The target is a lipoyl-binding domain-containing protein from the flowering plants (Mesangiospermae), and the sequence shown may be just one domain of it. The site of interest combines strand surface, adjoining loops and a short helical stretch near the C-terminus. The binder is a nanobody of 116 residues, and both chains are numbered sequentially, without an antibody numbering scheme.

Target sequence: MGTSLIPSSSKLSRNPNSFPPLHRNKPLIQAKIREIFMPALSSTMTEGKIVSWVKSEGDKLSKGESVVVVESDKADMDVETFYDDYLAAIMVDEGGVAAVGSAIAFLAETEEIS

Starting nanobody: QVQLVESGGGLVRTGGSLRLSCAASGSNSRYFLMKWYRQAPGLQREWIATIYPNGNTDYASSVEGRFTGSRENEETVYLYLNNLEPEDTAVYYCEVIDLMEAEDYWGQGTQVTVSS

Folding the sequences together gives this model.
């Protein structure tokens, strides 16, 4: 569960049995979806501003790679991913403001098999 | 509870085109990751395309250049099937992943038949 798998592409093979079973409608692994939250970059910060997204929806992310730059007390700070993931959705666009601790993006553990 | 409606399948001649649609309803989510698959008789289900919430797309190499996915709105995507060949004959399925609820839904499929 906690181990990232090979990202899918047309060249990569994947076990087709990883599709959901026909008699189950809900995915077994809700942990396939992770969130990035607006970080608390100072003790008084209640919200932050998205300066820029370094990645686009669908991009592969490597552990330690910058995903988004946020504004903290007039200083820009990179927010890095802790896992090999894919950027599944951006929730707060560039220039947008989000409360500390609110979700700003969805990540997917793997790029679902091609 | 999300309801999925796939449509647009049918019978076409080789070289023809079709537009498939997948519409998700019944959720307040605005973040649907939507995917297309197909399954030909006797074969395993094959991923074809992913359409991200912002409209970005990824394709399997088997269809890249011939098939085009697009997002009409938060709930509806299309798959344009161009230059169809008999080997594209399959049931085409839409999968919708509701990113906010972390839930996965599948449609019943729509048949595409390409005659020579």
């Amino acid at each position: 569960m906690g181990t990232s798998l090979i990202p899918s592409s047309s060249k990569l093979s994947r076990n087709p049995n990883s599709f959901p079973p026909l008699h189950r409608n809900k995915p077994l692994i809700q942990a396939k979806i992770r969130e990035i939250f607006m970080p608390a970059l100072s003790s008084t910060m209640t919200e932050g501003k998205i300066v820029s997204w370094v990645k686009s929806e669908g991009d592969k992310l490597s552990k330690g790679e910058s995903v988004v730059v946020v504004e903290s007390d007039k200083a820009d700070m990179d927010v890095e991913t802790f896992y090999d993931d894919y950027l599944a959705a951006i929730m707060v666009d560039e220039g947008g403001v989000a409360a500390v601790g609110s979700a700003i993006a969805f990540l997917a553990e793997t790029e679902e098999i091609s | 509870q999300v309801q999925l409606v796939e449509s647009g399948g049918g019978l076409v001649r080789t070289g023809g085109s079709l537009r498939l649609s997948c519409a998700a309803s019944g959720s307040n989510s605005r973040y649907f990751l939507m995917k297309w698959y197909r399954q030909a008789p006797g074969l395993q289900r094959e991923w074809i395309a992913t359409i991200y919430p912002n409209g970005n797309t990824d394709y399997a190499s088997s269809v890249e250049g011939r098939f085009t996915g697009s997002r009409e709105n938060e709930e509806t995507v299309y798959l344009y099937l161009n230059n169809l060949e008999p080997e594209d004959t399959a049931v085409y399925y839409c999968e919708v992943i509701d990113l906010m609820e972390a839930e996965d839904y599948w449609g019943q499929g729509t048949q595409v038949t390409v005659s020579s």

All structures and outcomes here are computed rather than measured, with the effect of each substitution inferred from a prediction of the interface.

At the outset, nanobody residues Y31 (CDR1), L99 and M100 (CDR3) gather around the target's F106, while CDR2 lies along its E57, G58, A88 and A89. Each candidate is compared with the parent sequence, meaning the best design up to that point.

The first candidate is N54->V in CDR2, where the asparagine rests against target E57 and shares a backbone hydrogen bond with it. When introduced into this binder, the substitution is predicted to impair binding severely. No reliable pose emerges. Valine branches close to the backbone and may suit this loop's conformation poorly, besides offering nothing polar to the glutamate.

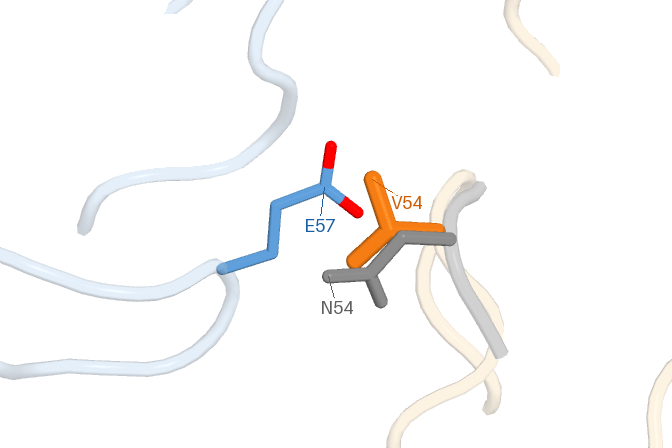
N54->V laid onto the earlier design's pose beside target E57, with the old side chain gray, the new one orange and target residues blue. Here and below, any dashes link polar atoms that lie close in one sampled model; a bond that most other predictions lack is treated as absent in the text.

N56->R replaces a CDR2 asparagine that hydrogen-bonds to the backbone of target E57. The modelled hold on the target loosens greatly. Arginine keeps that bond, lies against E57 and G58 and forms a salt bridge with target D59, but the pose shifts. The added contacts do not explain the loss.

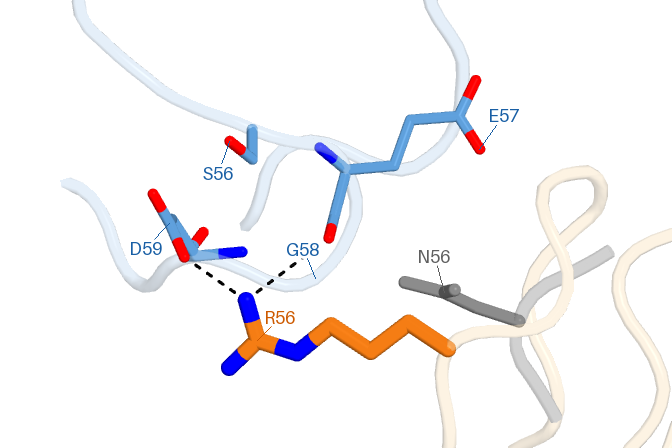
N56->R with target S56, E57, G58 and D59.

Y52->F removes the hydroxyl from a CDR2 ring that touches target E57, G58 and A88. Against the parent sequence, this variant ranks higher for predicted binding and is carried forward. The ring now meets G58, Y86 and A88, and in the adjusted pose the nanobody's K35 and W47 reach target E111. A purely nonpolar ring plausibly suits a patch where the hydroxyl had no evident bonding partner.

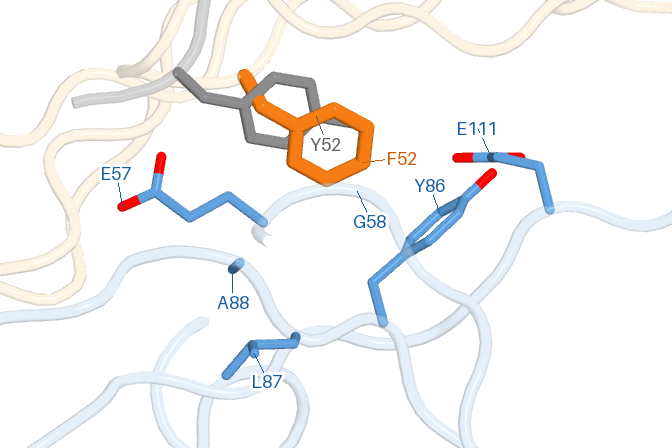
Y52->F with target E57, G58, Y86, A88 and E111.

N54->R again changes the asparagine that lies against target E57 and bonds to it through the backbone. Predicted binding improves, and R54 joins F52 in the parent sequence. Arginine preserves the backbone bond, touches target I90 and forms salt bridges with E57 and D93, so charge complementarity is the likely benefit. As the pose moves, the E111 contacts lapse, while the nanobody's Y31 and K35 bond to the backbone of target M91 and E112, respectively.

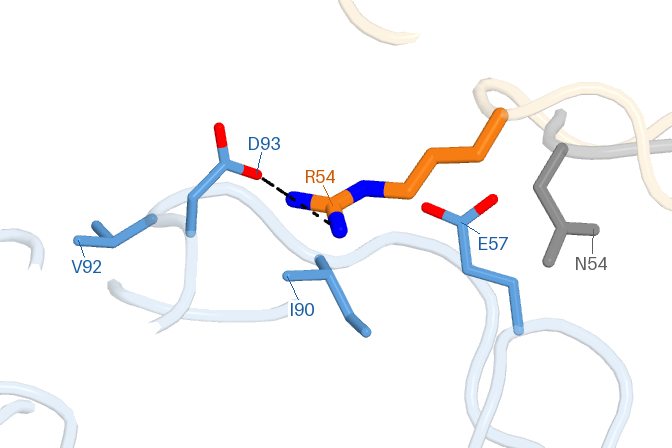
N54->R with target E57, I90, V92 and D93.

D58->H alters a CDR2 aspartate that only grazes target G58 and I113. The substitution is predicted to leave the nanobody a poorer binder and is set aside. Histidine bonds to the backbone of G58 and lies against target Y86, but the shifted pose forfeits the bonds from nanobody Y31 and K35 to target M91 and E112. The local gain may not cover those losses.

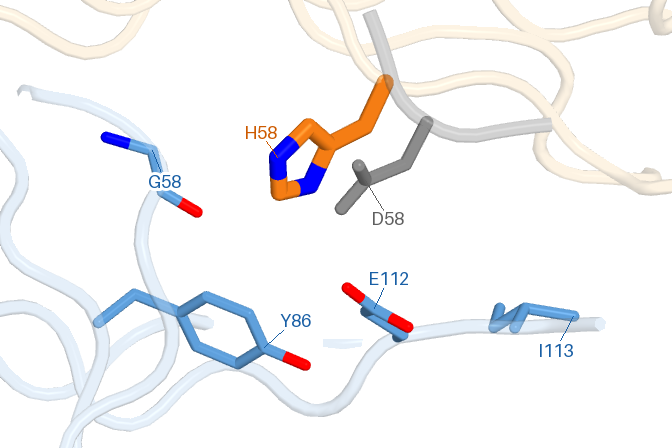
D58->H with target G58, Y86, E112 and I113.

I97->Q changes a CDR3 isoleucine that leans on target E112. In the prediction, it weakens binding sharply. Glutamine merely brushes target I33, and the nanobody's K35 and W47 lose touch with E112 and S114. A compact hydrophobic side chain here seems to help seat the target's C-terminal segment.

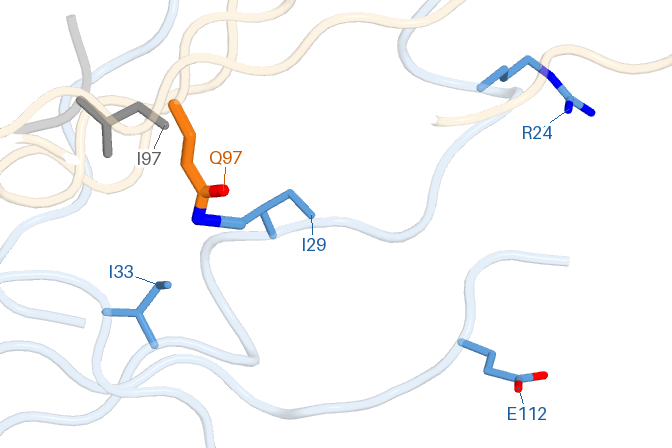
I97->Q with target R24, I29, I33 and E112.

T50->S trims a methyl group from a CDR2 threonine that hydrogen-bonds to the backbone of target I113. The computed hold becomes much looser. Serine makes no lasting contact despite keeping a hydroxyl, and the nanobody's K35 and F52 part from target E112 and I113. The small amount of nonpolar bulk may be what keeps this region in register.

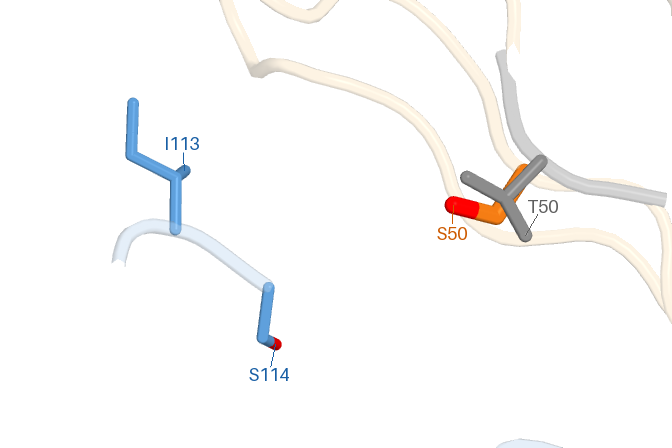
T50->S with target I113 and S114.

F52->E/E103->R/D104->S changes the ring that covers target E57, G58, A88 and I113, along with CDR3 residues touching target K26 and I29, respectively. This candidate ranks far below the parent sequence for predicted binding. It has no dependable pose. Glutamate near target E57 and arginine near target K26 could each cause repulsion, but the three effects cannot be separated.

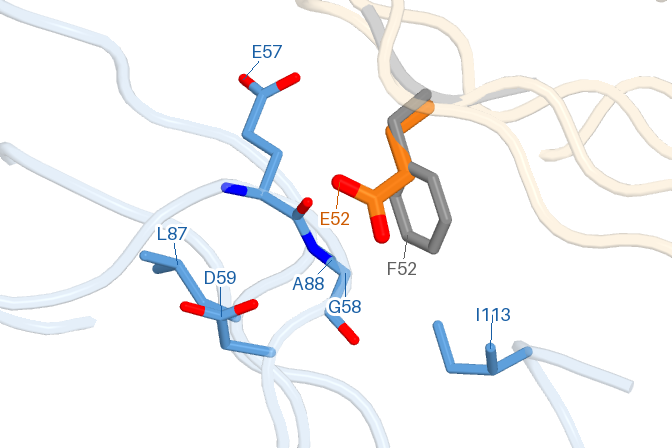
F52->E laid onto the earlier design's pose, with target E57, G58, D59, A88 and I113.

N56->T puts a short, branched residue in place of the asparagine bonded to the backbone of target E57. Predicted binding worsens markedly. Threonine scarcely reaches E57, and the bond from nanobody T50 to target I113 also disappears. Since both arginine and threonine disturb the pose, asparagine's particular length and geometry appear to matter.

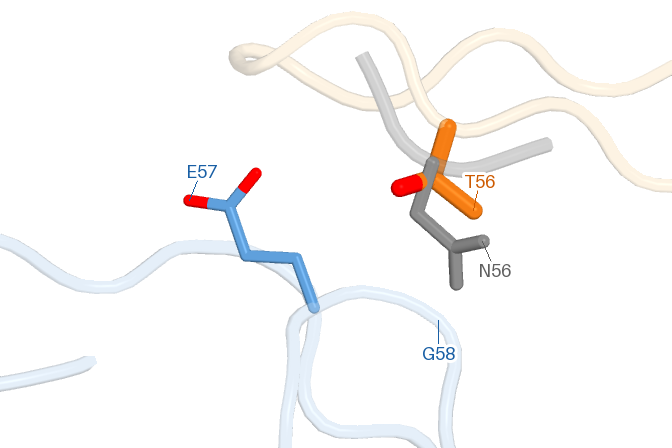
N56->T with target E57 and G58.

L99->Y enlarges the CDR3 leucine nestled among target I33, A88 and F106. It is expected to leave the nanobody a much poorer binder. Tyrosine touches the same residues and A89 as well, but the nanobody adopts a different pose. The hydrophobic patch probably cannot accept the longer, rigid ring in the original arrangement.

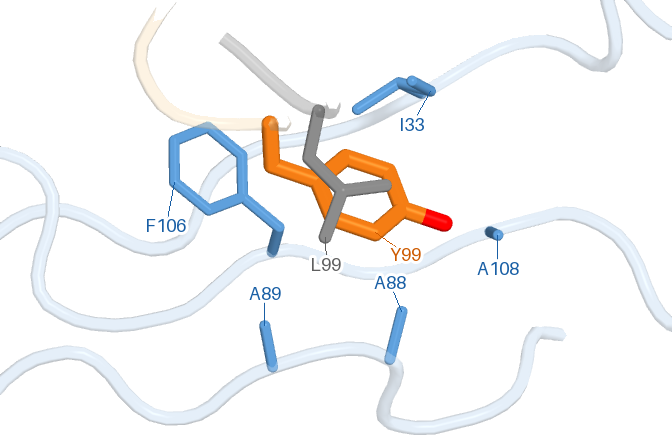
L99->Y with target I33, A88, A89, F106 and A108.

Y31->S removes a CDR1 ring that lies on target M91 and F106 and hydrogen-bonds to the M91 backbone. The change is predicted to impair binding strongly. Serine retains only a contact with M91, and contacts with target E112 and I113 are lost elsewhere. It is presumably too short both to cover the hydrophobic surface and to reach the backbone.

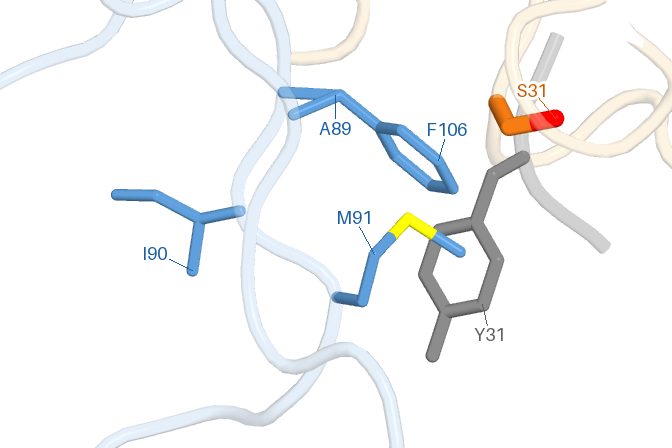
Y31->S with target A89, I90, M91 and F106.

F52->M/R54->N/D104->S replaces the ring over target G58 and A88, the arginine paired with target E57 and D93, and the aspartate beside target I29. The modelled grip slackens greatly. Methionine touches G58, Y86 and A88, asparagine bonds to the E57 backbone without the salt bridges, and serine stays against I29. The nanobody's Y31 also leaves target F106. Losing both ring and charge is a plausible cause, though no single substitution can be blamed.

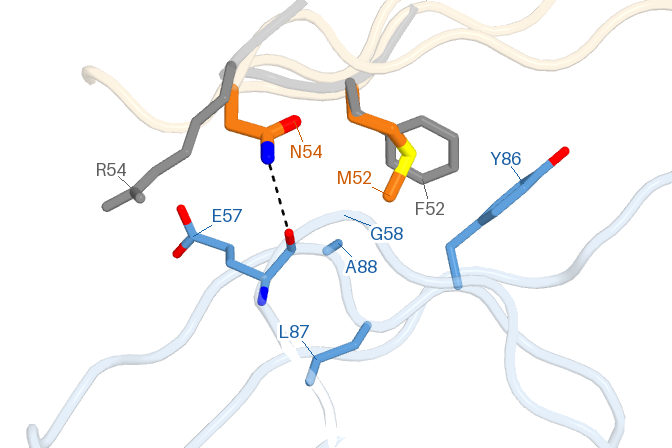
F52->M and R54->N, with the old binder laid onto the new pose, beside target E57, G58, Y86, L87 and A88.

D58->H/E95->N/D104->S changes the aspartate grazing target G58 and I113, a CDR3 glutamate with no persistent target contact, and the aspartate beside target I29. The candidate ranks above the parent sequence for predicted binding, and all three substitutions are carried forward. Histidine again engages target G58 and Y86, N95 makes no lasting contact, and S104 pairs backbone to backbone with I29. Nanobody W47, T50 and A102 gain contacts with target I113 or I33, although Y31 loses its bond to M91.

Because D58->H alone was unfavorable in the same parent, the gain depends on one or both of its companions. Removing three negative charges may also ease the approach to a site rich in acidic residues.

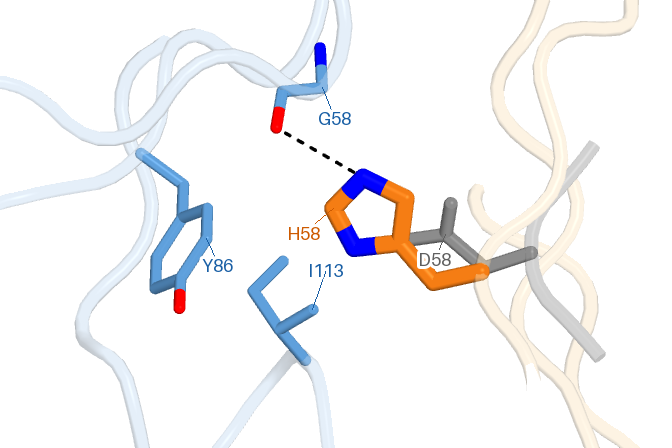
D58->H with target G58, Y86 and I113.

P53->Y/R54->N/A102->G alters a CDR2 proline against target E57, the arginine bridging target E57 and D93, and a CDR3 alanine that touches target I33 and pairs with the A31 backbone. Predicted binding worsens steeply. Tyrosine hardly meets E57, asparagine keeps hydrogen bonds but no salt bridge, and glycine only brushes target Q30. Greater flexibility in both loops could contribute, but the substitutions are confounded.

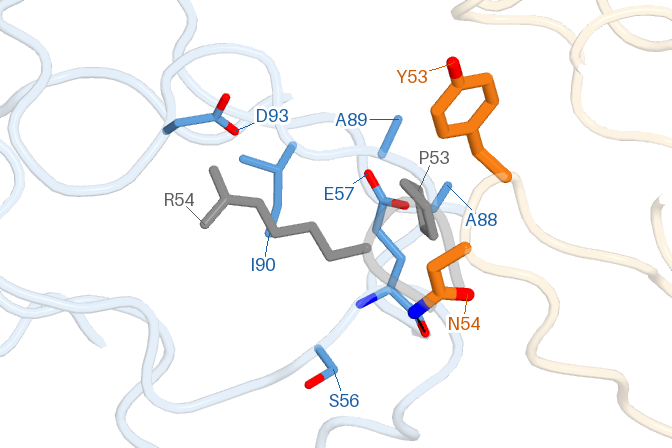
R54->N and P53->Y with target S56, E57, A88, A89, I90 and D93.

R54->N on its own replaces the arginine that engages target E57, I90 and D93. It is predicted to leave the nanobody a poorer binder. Asparagine still bonds to E57 but loses I90 and both salt bridges, which supports the value of a long, positive side chain. The drop is smaller than in the preceding candidate, suggesting that P53->Y, A102->G or both carried an additional cost.

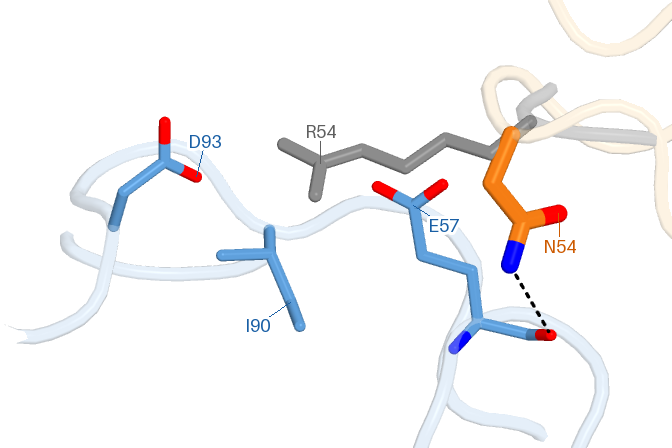
R54->N with target E57, I90 and D93.

F52->L exchanges the ring lying on target E57, G58, A88 and I113 for an aliphatic side chain. The substitution reduces predicted binding. Leucine only skims these residues, and nanobody R54 loses its backbone bond to E57. Hydrophobicity alone seems insufficient, as this surface probably needs a broad, flat face.

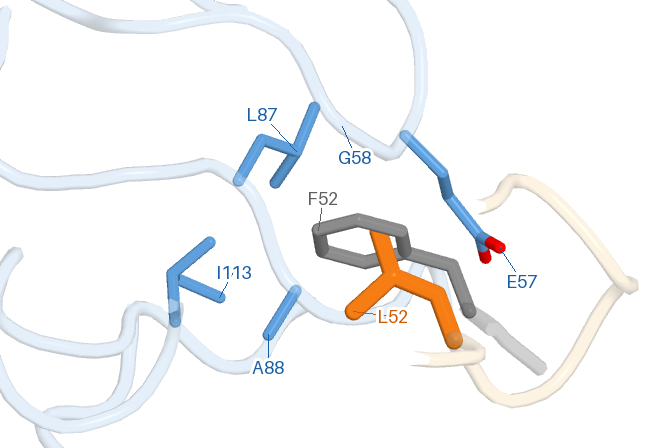
F52->L with target E57, G58, L87, A88 and I113.

T50->P replaces the threonine that now both touches target I113 and bonds to its backbone. The computed hold is essentially unchanged, and the parent sequence stays. Proline loses the bond but keeps the packing, while other contacts are traded, including a gain between nanobody K35 and target E112. Taken with the serine result in an earlier parent, this suggests that compact nonpolar bulk matters more here than the hydroxyl.

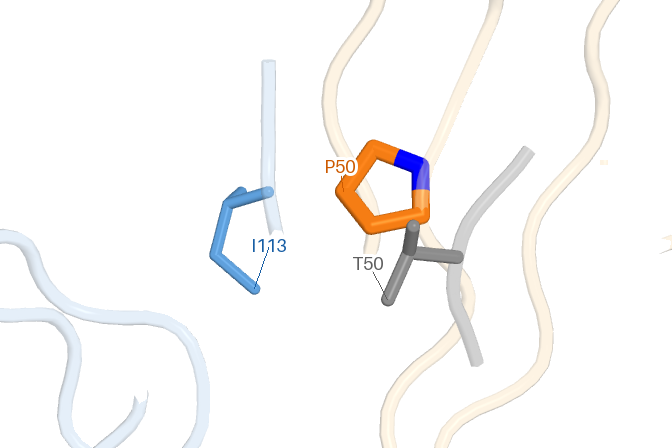
T50->P with target I113.

The best design overall is Y52->F/N54->R/D58->H/E95->N/D104->S, which has a confidently modelled interface and is predicted to bind far better than the starting nanobody.

Final nanobody: QVQLVESGGGLVRTGGSLRLSCAASGSNSRYFLMKWYRQAPGLQREWIATIFPRGNTHYASSVEGRFTGSRENEETVYLYLNNLEPEDTAVYYCNVIDLMEAESYWGQGTQVTVSS

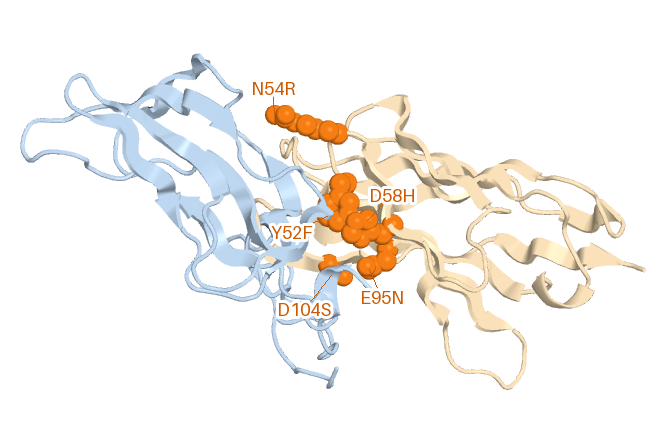
The whole final complex, with the target pale blue, the binder pale orange and the side chains that differ from the start as orange spheres.

The predictions favor a binder that covers the target's hydrophobic strand surface with closely fitted side chains. That means tyrosine at nanobody position 31 over target M91 and F106, phenylalanine at 52 over G58 and A88, leucine at 99 among I33, A88 and F106, and isoleucine at 97 beside I33 and E112. Around this core they favor arginine at 54 for the target's acidic E57 and D93, asparagine at 56 for the E57 backbone, and threonine or proline at 50 against I113. H58, N95 and S104 are supported only as a set, in a design whose CDR3 pairs with the target backbone at I29 and A31.

The changes to avoid, by the same predictions, are shrinking the rings at nanobody positions 31 and 52, enlarging 99 to tyrosine, making 97 polar, trimming 50 to serine, and placing valine at 54 or arginine or threonine at 56. An extra contact or salt bridge appears to help only when the rest of the interface can accommodate it.